# Fitting a nanobody to a Moraxellaceae protein-tyrosine-phosphatase

A surface that mixes exposed hydrocarbon with polar groups poses a chemical problem: a binder has to cover the greasy parts without leaving the polar ones stripped of water and short of partners. This site, on a protein-tyrosine-phosphatase from Moraxellaceae, was such a surface, and the binder was a nanobody. Nothing was measured, so every structure and effect described here comes from computational prediction.

Target sequence: MSEKISVLFVCLGNICRSPTAEGIFISMVEKAGWQDVFKIDSAGTAAHYVGEPPDRRAQKQAKARGYDLSRLRARFISPADFEKFDYVLVMDRRNMREMEKVRQYCRNPKAKLQLFLDYHPVHKGGEVPDPFGGEEKGFELVLDLVEATCENLLKTLLQEKGLTNCGC

Starting nanobody: QVKLEESGGGLVQAGGSLRLSCAASGSTSSIGAMGWFRQAPGKEREFVADINWLIDITYYADSVKGRFTIYRDNYKNTVYLQMNSLKPEDTAVYYCNAKGAWNNNSYWGQGTQVTVSS

Co-folded model of the target and the binder:
Amino acid sequence: MSEKISVLFVCLGNICRSPTAEGIFISMVEKAGWQDVFKIDSAGTAAHYVGEPPDRRAQKQAKARGYDLSRLRARFISPADFEKFDYVLVMDRRNMREMEKVRQYCRNPKAKLQLFLDYHPVHKGGEVPDPFGGEEKGFELVLDLVEATCENLLKTLLQEKGLTNCGC
Amino acid sequence: QVKLEESGGGLVQAGGSLRLSCAASGSTSSIGAMGWFRQAPGKEREFVADINWLIDITYYADSVKGRFTIYRDNYKNTVYLQMNSLKPEDTAVYYCNAKGAWNNNSYWGQGTQVTVSS
Repeated sequence: MSEKISVLFVCLGNICRSPTAEGIFISMVEKAGWQDVFKIDSAGTAAHYVGEPPDRRAQKQAKARGYDLSRLRARFISPADFEKFDYVLVMDRRNMREMEKVRQYCRNPKAKLQLFLDYHPVHKGGEVPDPFGGEEKGFELVLDLVEATCENLLKTLLQEKGLTNCGC
Repeated sequence: QVKLEESGGGLVQAGGSLRLSCAASGSTSSIGAMGWFRQAPGKEREFVADINWLIDITYYADSVKGRFTIYRDNYKNTVYLQMNSLKPEDTAVYYCNAKGAWNNNSYWGQGTQVTVSS
């Protein structure tokens, strides 16, 4: 098989922000017909939610927009992820600093470590706020940011790899 | 396999301090994080604190921030939980937990009782 485009979304717990990004990006890739070209995953910088499904509120709000996160499970970030993935996309600057340290344990890192919102059409350099301790509108803000960013991310990555939908 | 042994629990007066220890043995090179959960009678087990083993970054439950400190011994596969300003609501069995760096495996100790009298 030809080389896949591999993308890893990272947040603190892997129960709110990063699994939302994973689930939405999977859906967009499948809808565009590129599911065989992408490898998509998410992970957390903290280990205490490992094995848990996404936060019920994140699942509810995503489902209302047609995204099913129910089969996703939290996992812990590994230094090996920097060899396995082309892109490691973090939700905020705390995640960035943590991933810079994890990367130092990877012998031959290939992944580009970037802020997730660097792919947002208008909010480059921004952060996705952690909705965990907050209200419903925090989860809606996450969804708005993630949808817009994932849409532009898909377009950007296909263009970078010289892959376009020729179904004109 | 990873085996975890907790120690340091006991009875203490409110406002007092305790230090819990958890020593890991066995296949310890695979550990990515170690930490503590607790379970009071009739309640669900809850997260207390953990530490990312690779990069020494710590996380705390809101209920213990500023009172509890997690740290490790650089020369041992041991994690400590320093518990200060203890309250009766901190009374629980405290379980050490380790998570694998490369998989989803969780390893649990048998627990150590902490009792805080008013």

Residues are numbered sequentially along each chain, with no antibody numbering scheme. On the target, loops supplied L12, the stretch from T45 to V50 and the stretch from R75 to S78, while helices supplied P79, E98, K101, V102 and Y105. The nanobody met them with all three CDRs and with framework residues F37 and F47. Each step mutated the working design, the best so far, and was judged against it.

## Step 1: W53->Y

The nanobody's W53, in CDR2, had no steady contact with the target. Tyrosine in its place outperformed the starting design in silico and was carried forward.

Y53 only grazed the target's Y105, but its neighbors shifted. L54 gained packing against the target's F76 and V102 while losing a backbone hydrogen bond to Y105, and I55 lost touch with V102. The smaller ring may have helped indirectly, by letting CDR2 settle differently.

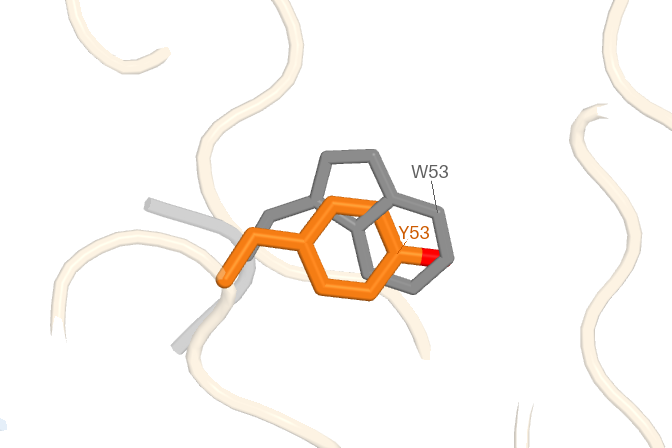
W53->Y, with the old side chain in gray and the new one in orange; target residues, blue in these close-ups, are too distant to appear here. Dashes in these pictures mark polar contacts in a single prediction; some don't hold up in repeat predictions, and the text doesn't count them.

## Step 2: L54->F

L54 of CDR2 now sat against a largely hydrophobic patch of the target, made of F76, P79, V102 and Y105. Exchanging it for phenylalanine was predicted to destabilize the complex, so leucine stayed.

F54 kept the target's F76, P79 and Y105 and made a backbone hydrogen bond to Y105, but no longer reached V102. A flat, rigid ring probably matched this patch less well than a branched aliphatic side chain.

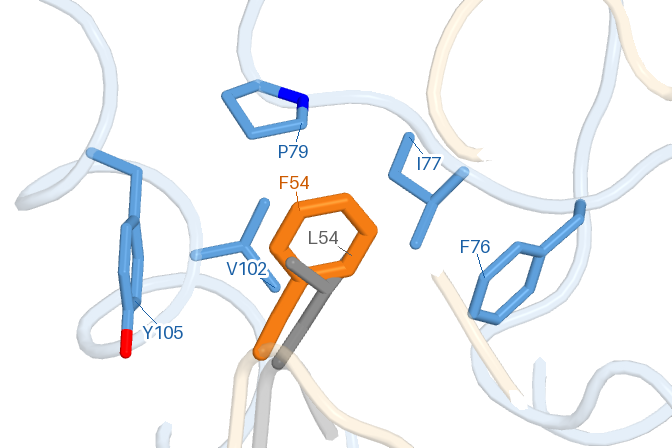
L54->F among the target's F76, I77, P79, V102 and Y105.

## Step 3: Y59->P

At the far end of CDR2, Y59 lay against the target's L12, A46 and H48. The proline variant underperformed by a wide margin in silico and was dropped.

The model could not place this variant with confidence, so its contacts were unknown. Proline removes both the aromatic ring and the backbone NH, and it may have cost packing while also distorting the strand.

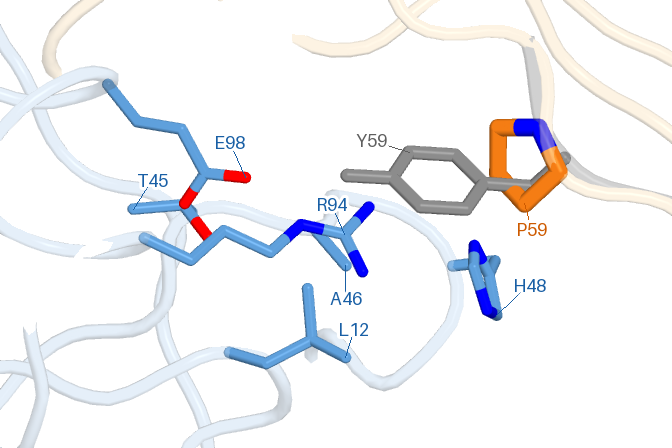
Y59->P, overlaid on the earlier design's pose, with the target's L12, T45, A46, H48, R94 and E98.

## Step 4: G32->P

G32, in CDR1, made only glancing contact with the target's F76. With proline there, the complex was predicted to be strongly destabilized, and glycine was retained.

P32 did pack against F76, and CDR2 picked up contacts with the target's H48, V102 and Y105. In CDR3, however, A101 lost its backbone hydrogen bond to the target's S78. The position may need glycine's small size or backbone freedom more than it needs a contact.

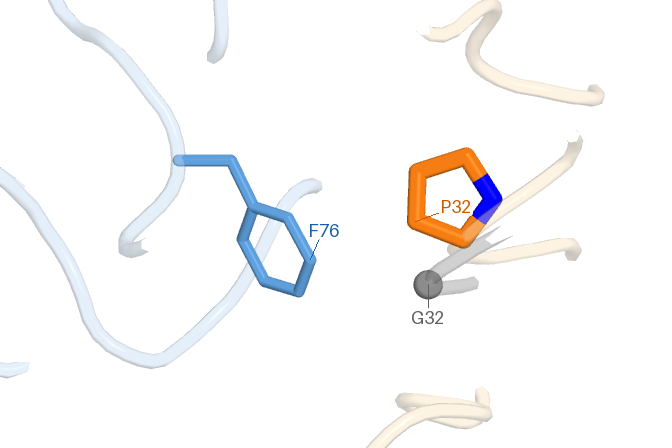
G32->P beside the target's F76.

## Step 5: D50->Y

D50, at the base of CDR2, both hydrogen-bonded to the target's H48 and packed against it. Tyrosine underperformed badly in silico and was not kept.

Y50 rested on the target's A47 and had no hold on H48. In CDR3, K99 lost A47, while N104 gained the target's F76. A carboxylate is a good partner for a histidine ring, and giving up that pairing was the likely cost.

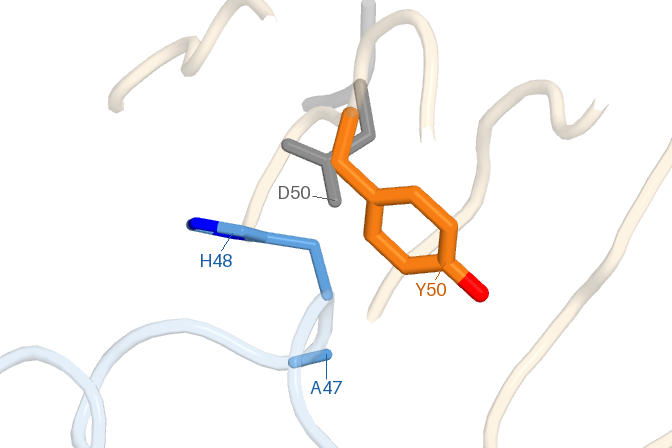
D50->Y with the target's A47 and H48.

## Step 6: W102->I

The indole of W102, in CDR3, covered the target's P79 and A80. Substituting isoleucine was predicted to destabilize the complex severely, which left tryptophan in place.

I102 merely brushed the target's S78. The bond from the nanobody's A101 to S78 disappeared, as did L54's packing on the target's V102, despite new CDR2 hydrogen bonds to H48 and Y105. Aromatic faces stack well on proline, and isoleucine was presumably too short and narrow to do the same job.

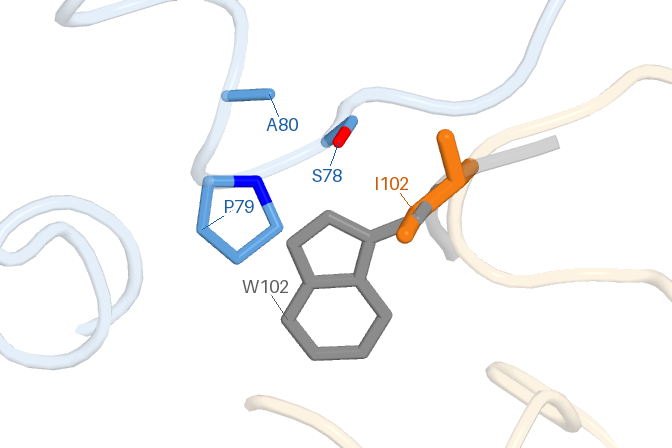
W102->I near the target's S78, P79 and A80.

## Step 7: L54->Y

The nanobody's L54, still packed against the target's F76, P79, V102 and Y105, was next changed to tyrosine. This variant underperformed in silico and was set aside.

Y54 touched the same residues as leucine, so the contacts alone did not explain the result. Together with phenylalanine, it suggested that the patch preferred leucine's shape to an aromatic ring, whether or not the ring reached V102.

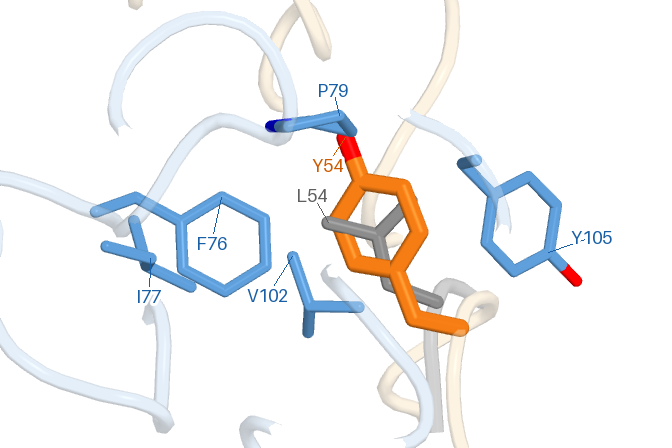
L54->Y among the target's F76, I77, P79, V102 and Y105.

## Step 8: A101->G

A101 of CDR3 engaged the target's S78 through a backbone hydrogen bond. Removing its methyl group was predicted to destabilize the complex, and alanine remained.

G101 preserved the bond, although elsewhere the nanobody's D50 stopped packing on the target's H48. Glycine may have loosened the loop, making the bound conformation more costly to adopt.

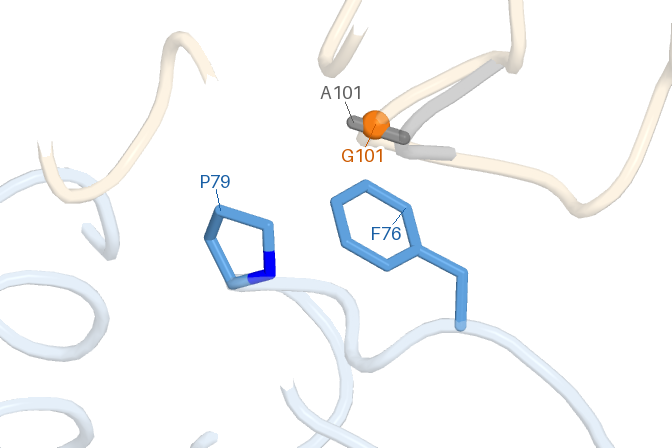
A101->G with the target's F76 and P79.

## Step 9: A101->I

The same alanine, whose backbone bonded to the target's S78, was enlarged to isoleucine. In silico the variant underperformed, and the working design did not change.

I101 kept the hydrogen bond and added packing on the target's P79, so no lost contact accounted for the outcome. A bulky, beta-branched residue may have strained a loop that alanine suited.

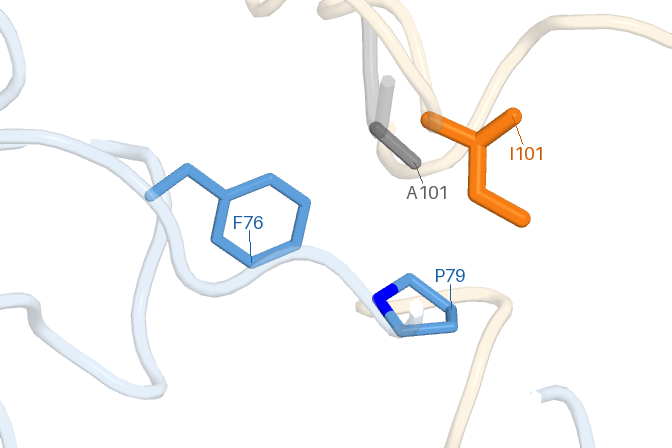
A101->I with the target's F76 and P79.

## Step 10: I57->T + N104->Q

In CDR2, I57 packed against the target's E98, and in CDR3, N104 lightly touched the target's R75 and F76. Together, the mutations to threonine and glutamine were predicted to stabilize the complex, and both entered the working design.

T57 left E98 and just skimmed the target's R94, while Q104 made faint contact with R75, F76 and S78. The nanobody's W102 gained packing on the target's Y105. A polar residue may suit the charged surroundings of position 57, and glutamine may have adjusted CDR3, but neither mutation was tested alone, so neither could be given the credit.

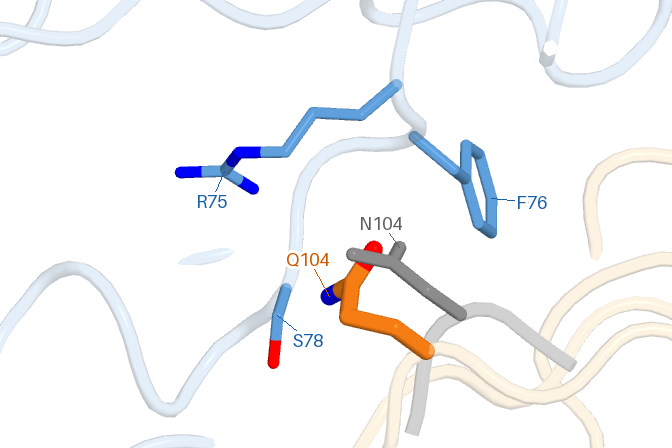
N104->Q with the target's R75, F76 and S78.

## Step 11: G32->L

Leucine was placed at the nanobody's G32, which still lay at the fringe of the target's F76. It fell far short of the working design in silico and was discarded.

L32 packed on F76, but the nanobody's A33 and L54 both lost that ring, and K99 lost the target's V50. New hydrogen bonds from L54 to the target's Y105 and from Y59 to E98 did not compensate. Both proline and leucine had gained F76 while disturbing other contacts, suggesting little room for a side chain here.

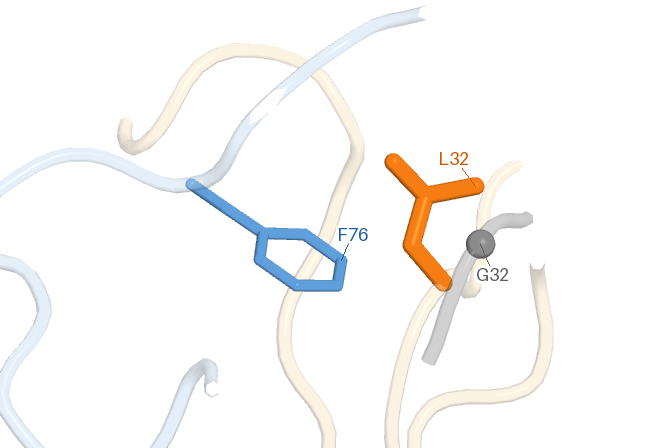
G32->L beside the target's F76.

## Step 12: K99->E

K99, in CDR3, packed against the target's A47, V50 and F76. Reversing its charge with glutamate outperformed the working design in silico, and the mutation was adopted.

E99 kept A47 and V50 but not F76, and the nanobody's Y59 lost the target's A46. No salt bridge appeared, and the contacts did not explain the gain. Longer-range electrostatics might have contributed, given basic target residues such as R75 at this site.

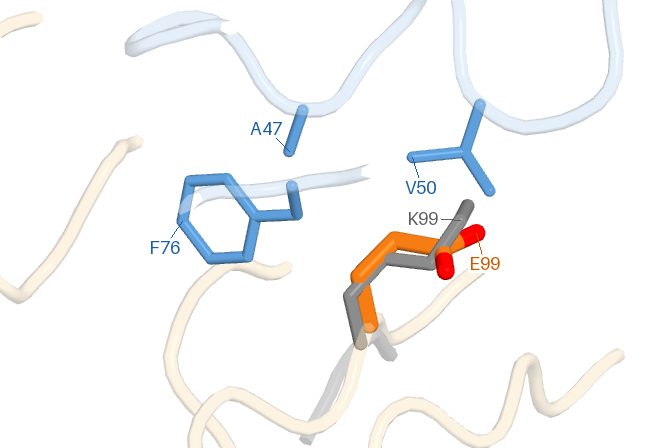
K99->E with the target's A47, V50 and F76.

## Step 13: I55->Y

I55 of CDR2 leaned on the target's helix at E98 and K101. A large destabilization of the complex was predicted for tyrosine, so isoleucine was kept.

Y55 retained those contacts, added the target's V102 and hydrogen-bonded to the backbone of its T45. Meanwhile, the nanobody's D50 lost its packing on the target's H48. The long ring may have wedged the partners out of their best fit, though the contacts accounted poorly for so large a penalty.

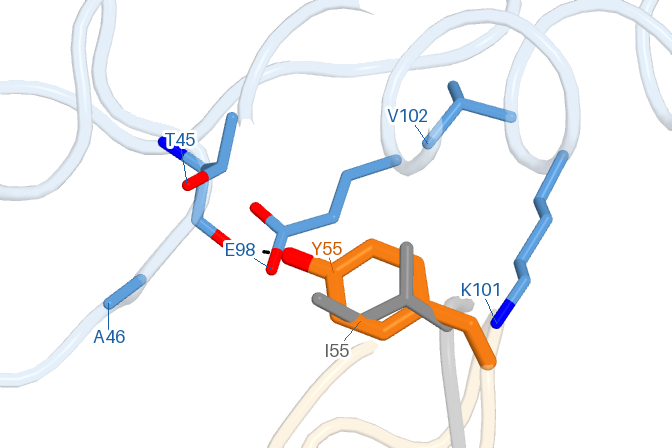
I55->Y with the target's T45, A46, E98, K101 and V102.

## Step 14: A101->H

Histidine was tried at the nanobody's A101, still linked by its backbone to the target's S78. It underperformed in silico and went no further.

H101 held that bond and packed on the target's F76. Next door, W102 traded the target's Y105 for A80, and in CDR2 Y59 regained A46. All three replacements for alanine had kept the bond to S78, so the preference probably concerned loop shape, with a methyl group giving some restraint without crowding.

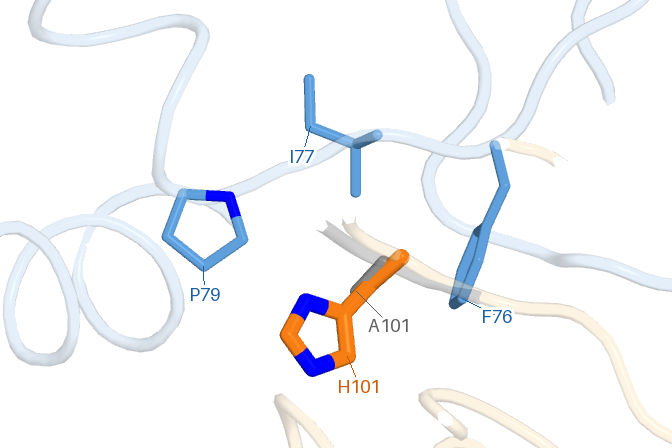
A101->H with the target's F76, I77 and P79.

## Step 15: G100->R

G100, in CDR3, scarcely reached the target's F76. Arginine at this position was predicted to destabilize the complex and was rejected.

R100 found no steady partner, and the only contact gained was between the nanobody's Y59 and the target's A46. The loop may have given up useful backbone freedom for a charged side chain that had nothing to pair with.

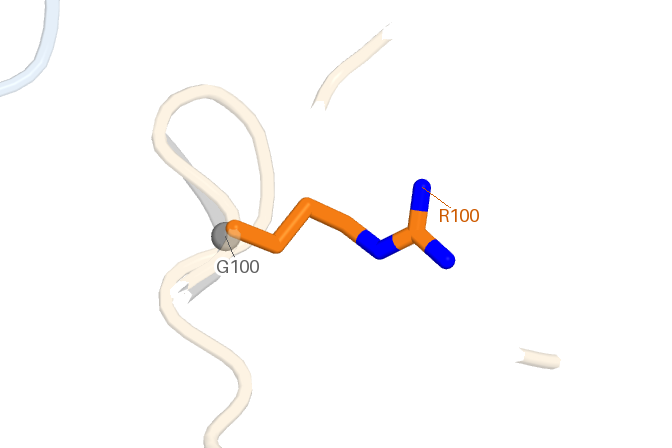
G100->R, with no target residue near enough to be drawn.

## Step 16: D50->L

The nanobody's D50, hydrogen-bonded to and packed against the target's H48, was replaced by leucine, which is similar in shape but nonpolar. The variant underperformed heavily in silico, and aspartate stayed.

L50 packed on the target's A47 and H48 but could not hydrogen-bond, and the nanobody's Y59 exchanged the target's L12 for A46. Tyrosine and leucine had both lost the bond to H48, which pointed to polar pairing as the need here, since packing alone did not suffice.

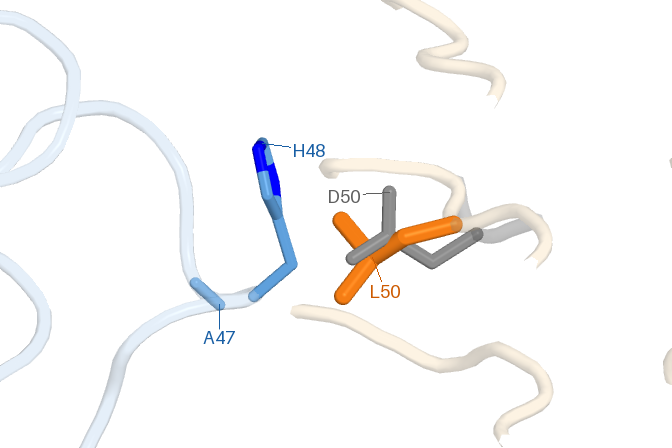
D50->L with the target's A47 and H48.

## Step 17: N52->R

N52 of CDR2 hydrogen-bonded to the backbone of the target's T45 and packed on its F76. Arginine was predicted to destabilize the complex greatly and was not carried forward.

No reliable binding arrangement emerged for this variant. A short amide could reach the target backbone in a confined space, where a long, charged side chain probably could not fit.

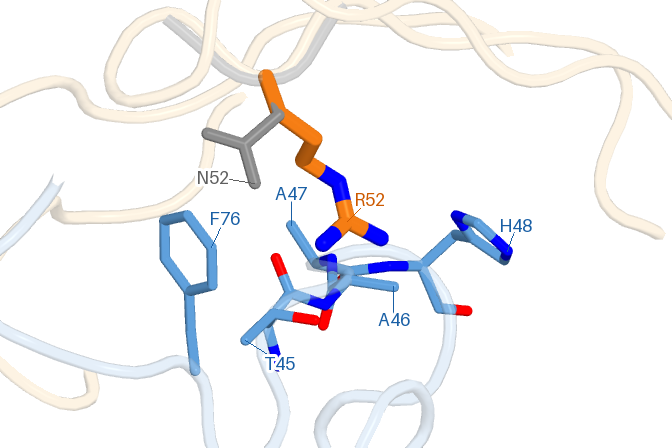
N52->R, overlaid on the earlier design's pose, with the target's T45, A46, A47, H48 and F76.

## The combined design: W53->Y + I57->T + K99->E + N104->Q

The best design overall was the one reached at step 12. It far outperformed the starting nanobody in silico, and its interface was predicted with confidence.

Final nanobody: QVKLEESGGGLVQAGGSLRLSCAASGSTSSIGAMGWFRQAPGKEREFVADINYLIDTTYYADSVKGRFTIYRDNYKNTVYLQMNSLKPEDTAVYYCNAEGAWNQNSYWGQGTQVTVSS

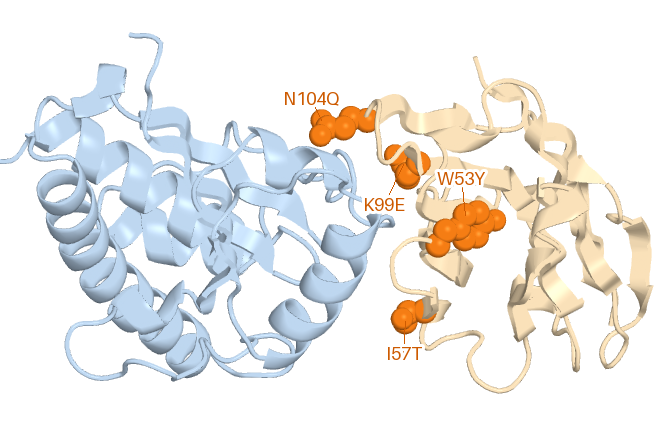
The whole final complex, with the target in pale blue, the nanobody in pale orange and the side chains that differ from the start as orange spheres.

## What the predictions favor at this site

The predictions favored short polar side chains at the nanobody's D50 and N52, paired with the target's H48 and T45 backbone. F37, F47 and Y59 of the nanobody surrounded H48, and A33 rested on the target's F76; of these, only Y59 was probed, and only with proline. Aliphatic L54 suited the target's F76, P79, V102 and Y105, and aliphatic I55 suited its E98 and K101. CDR3 needed the broad ring of W102 over the target's P79 and Y105, with a small A101 bonded to S78.

The gains came from around this core: tyrosine at nanobody position 53, glutamate at 99, and threonine at 57 together with glutamine at 104. The models argued against aromatic rings at 54 and 55, losing the hydrogen bond at 50, arginine at 52 or 100, proline at 59, and added bulk at 32 or 101. Extra contacts were a poor guide, and the predictions favored keeping the existing fit intact while adjusting its edges.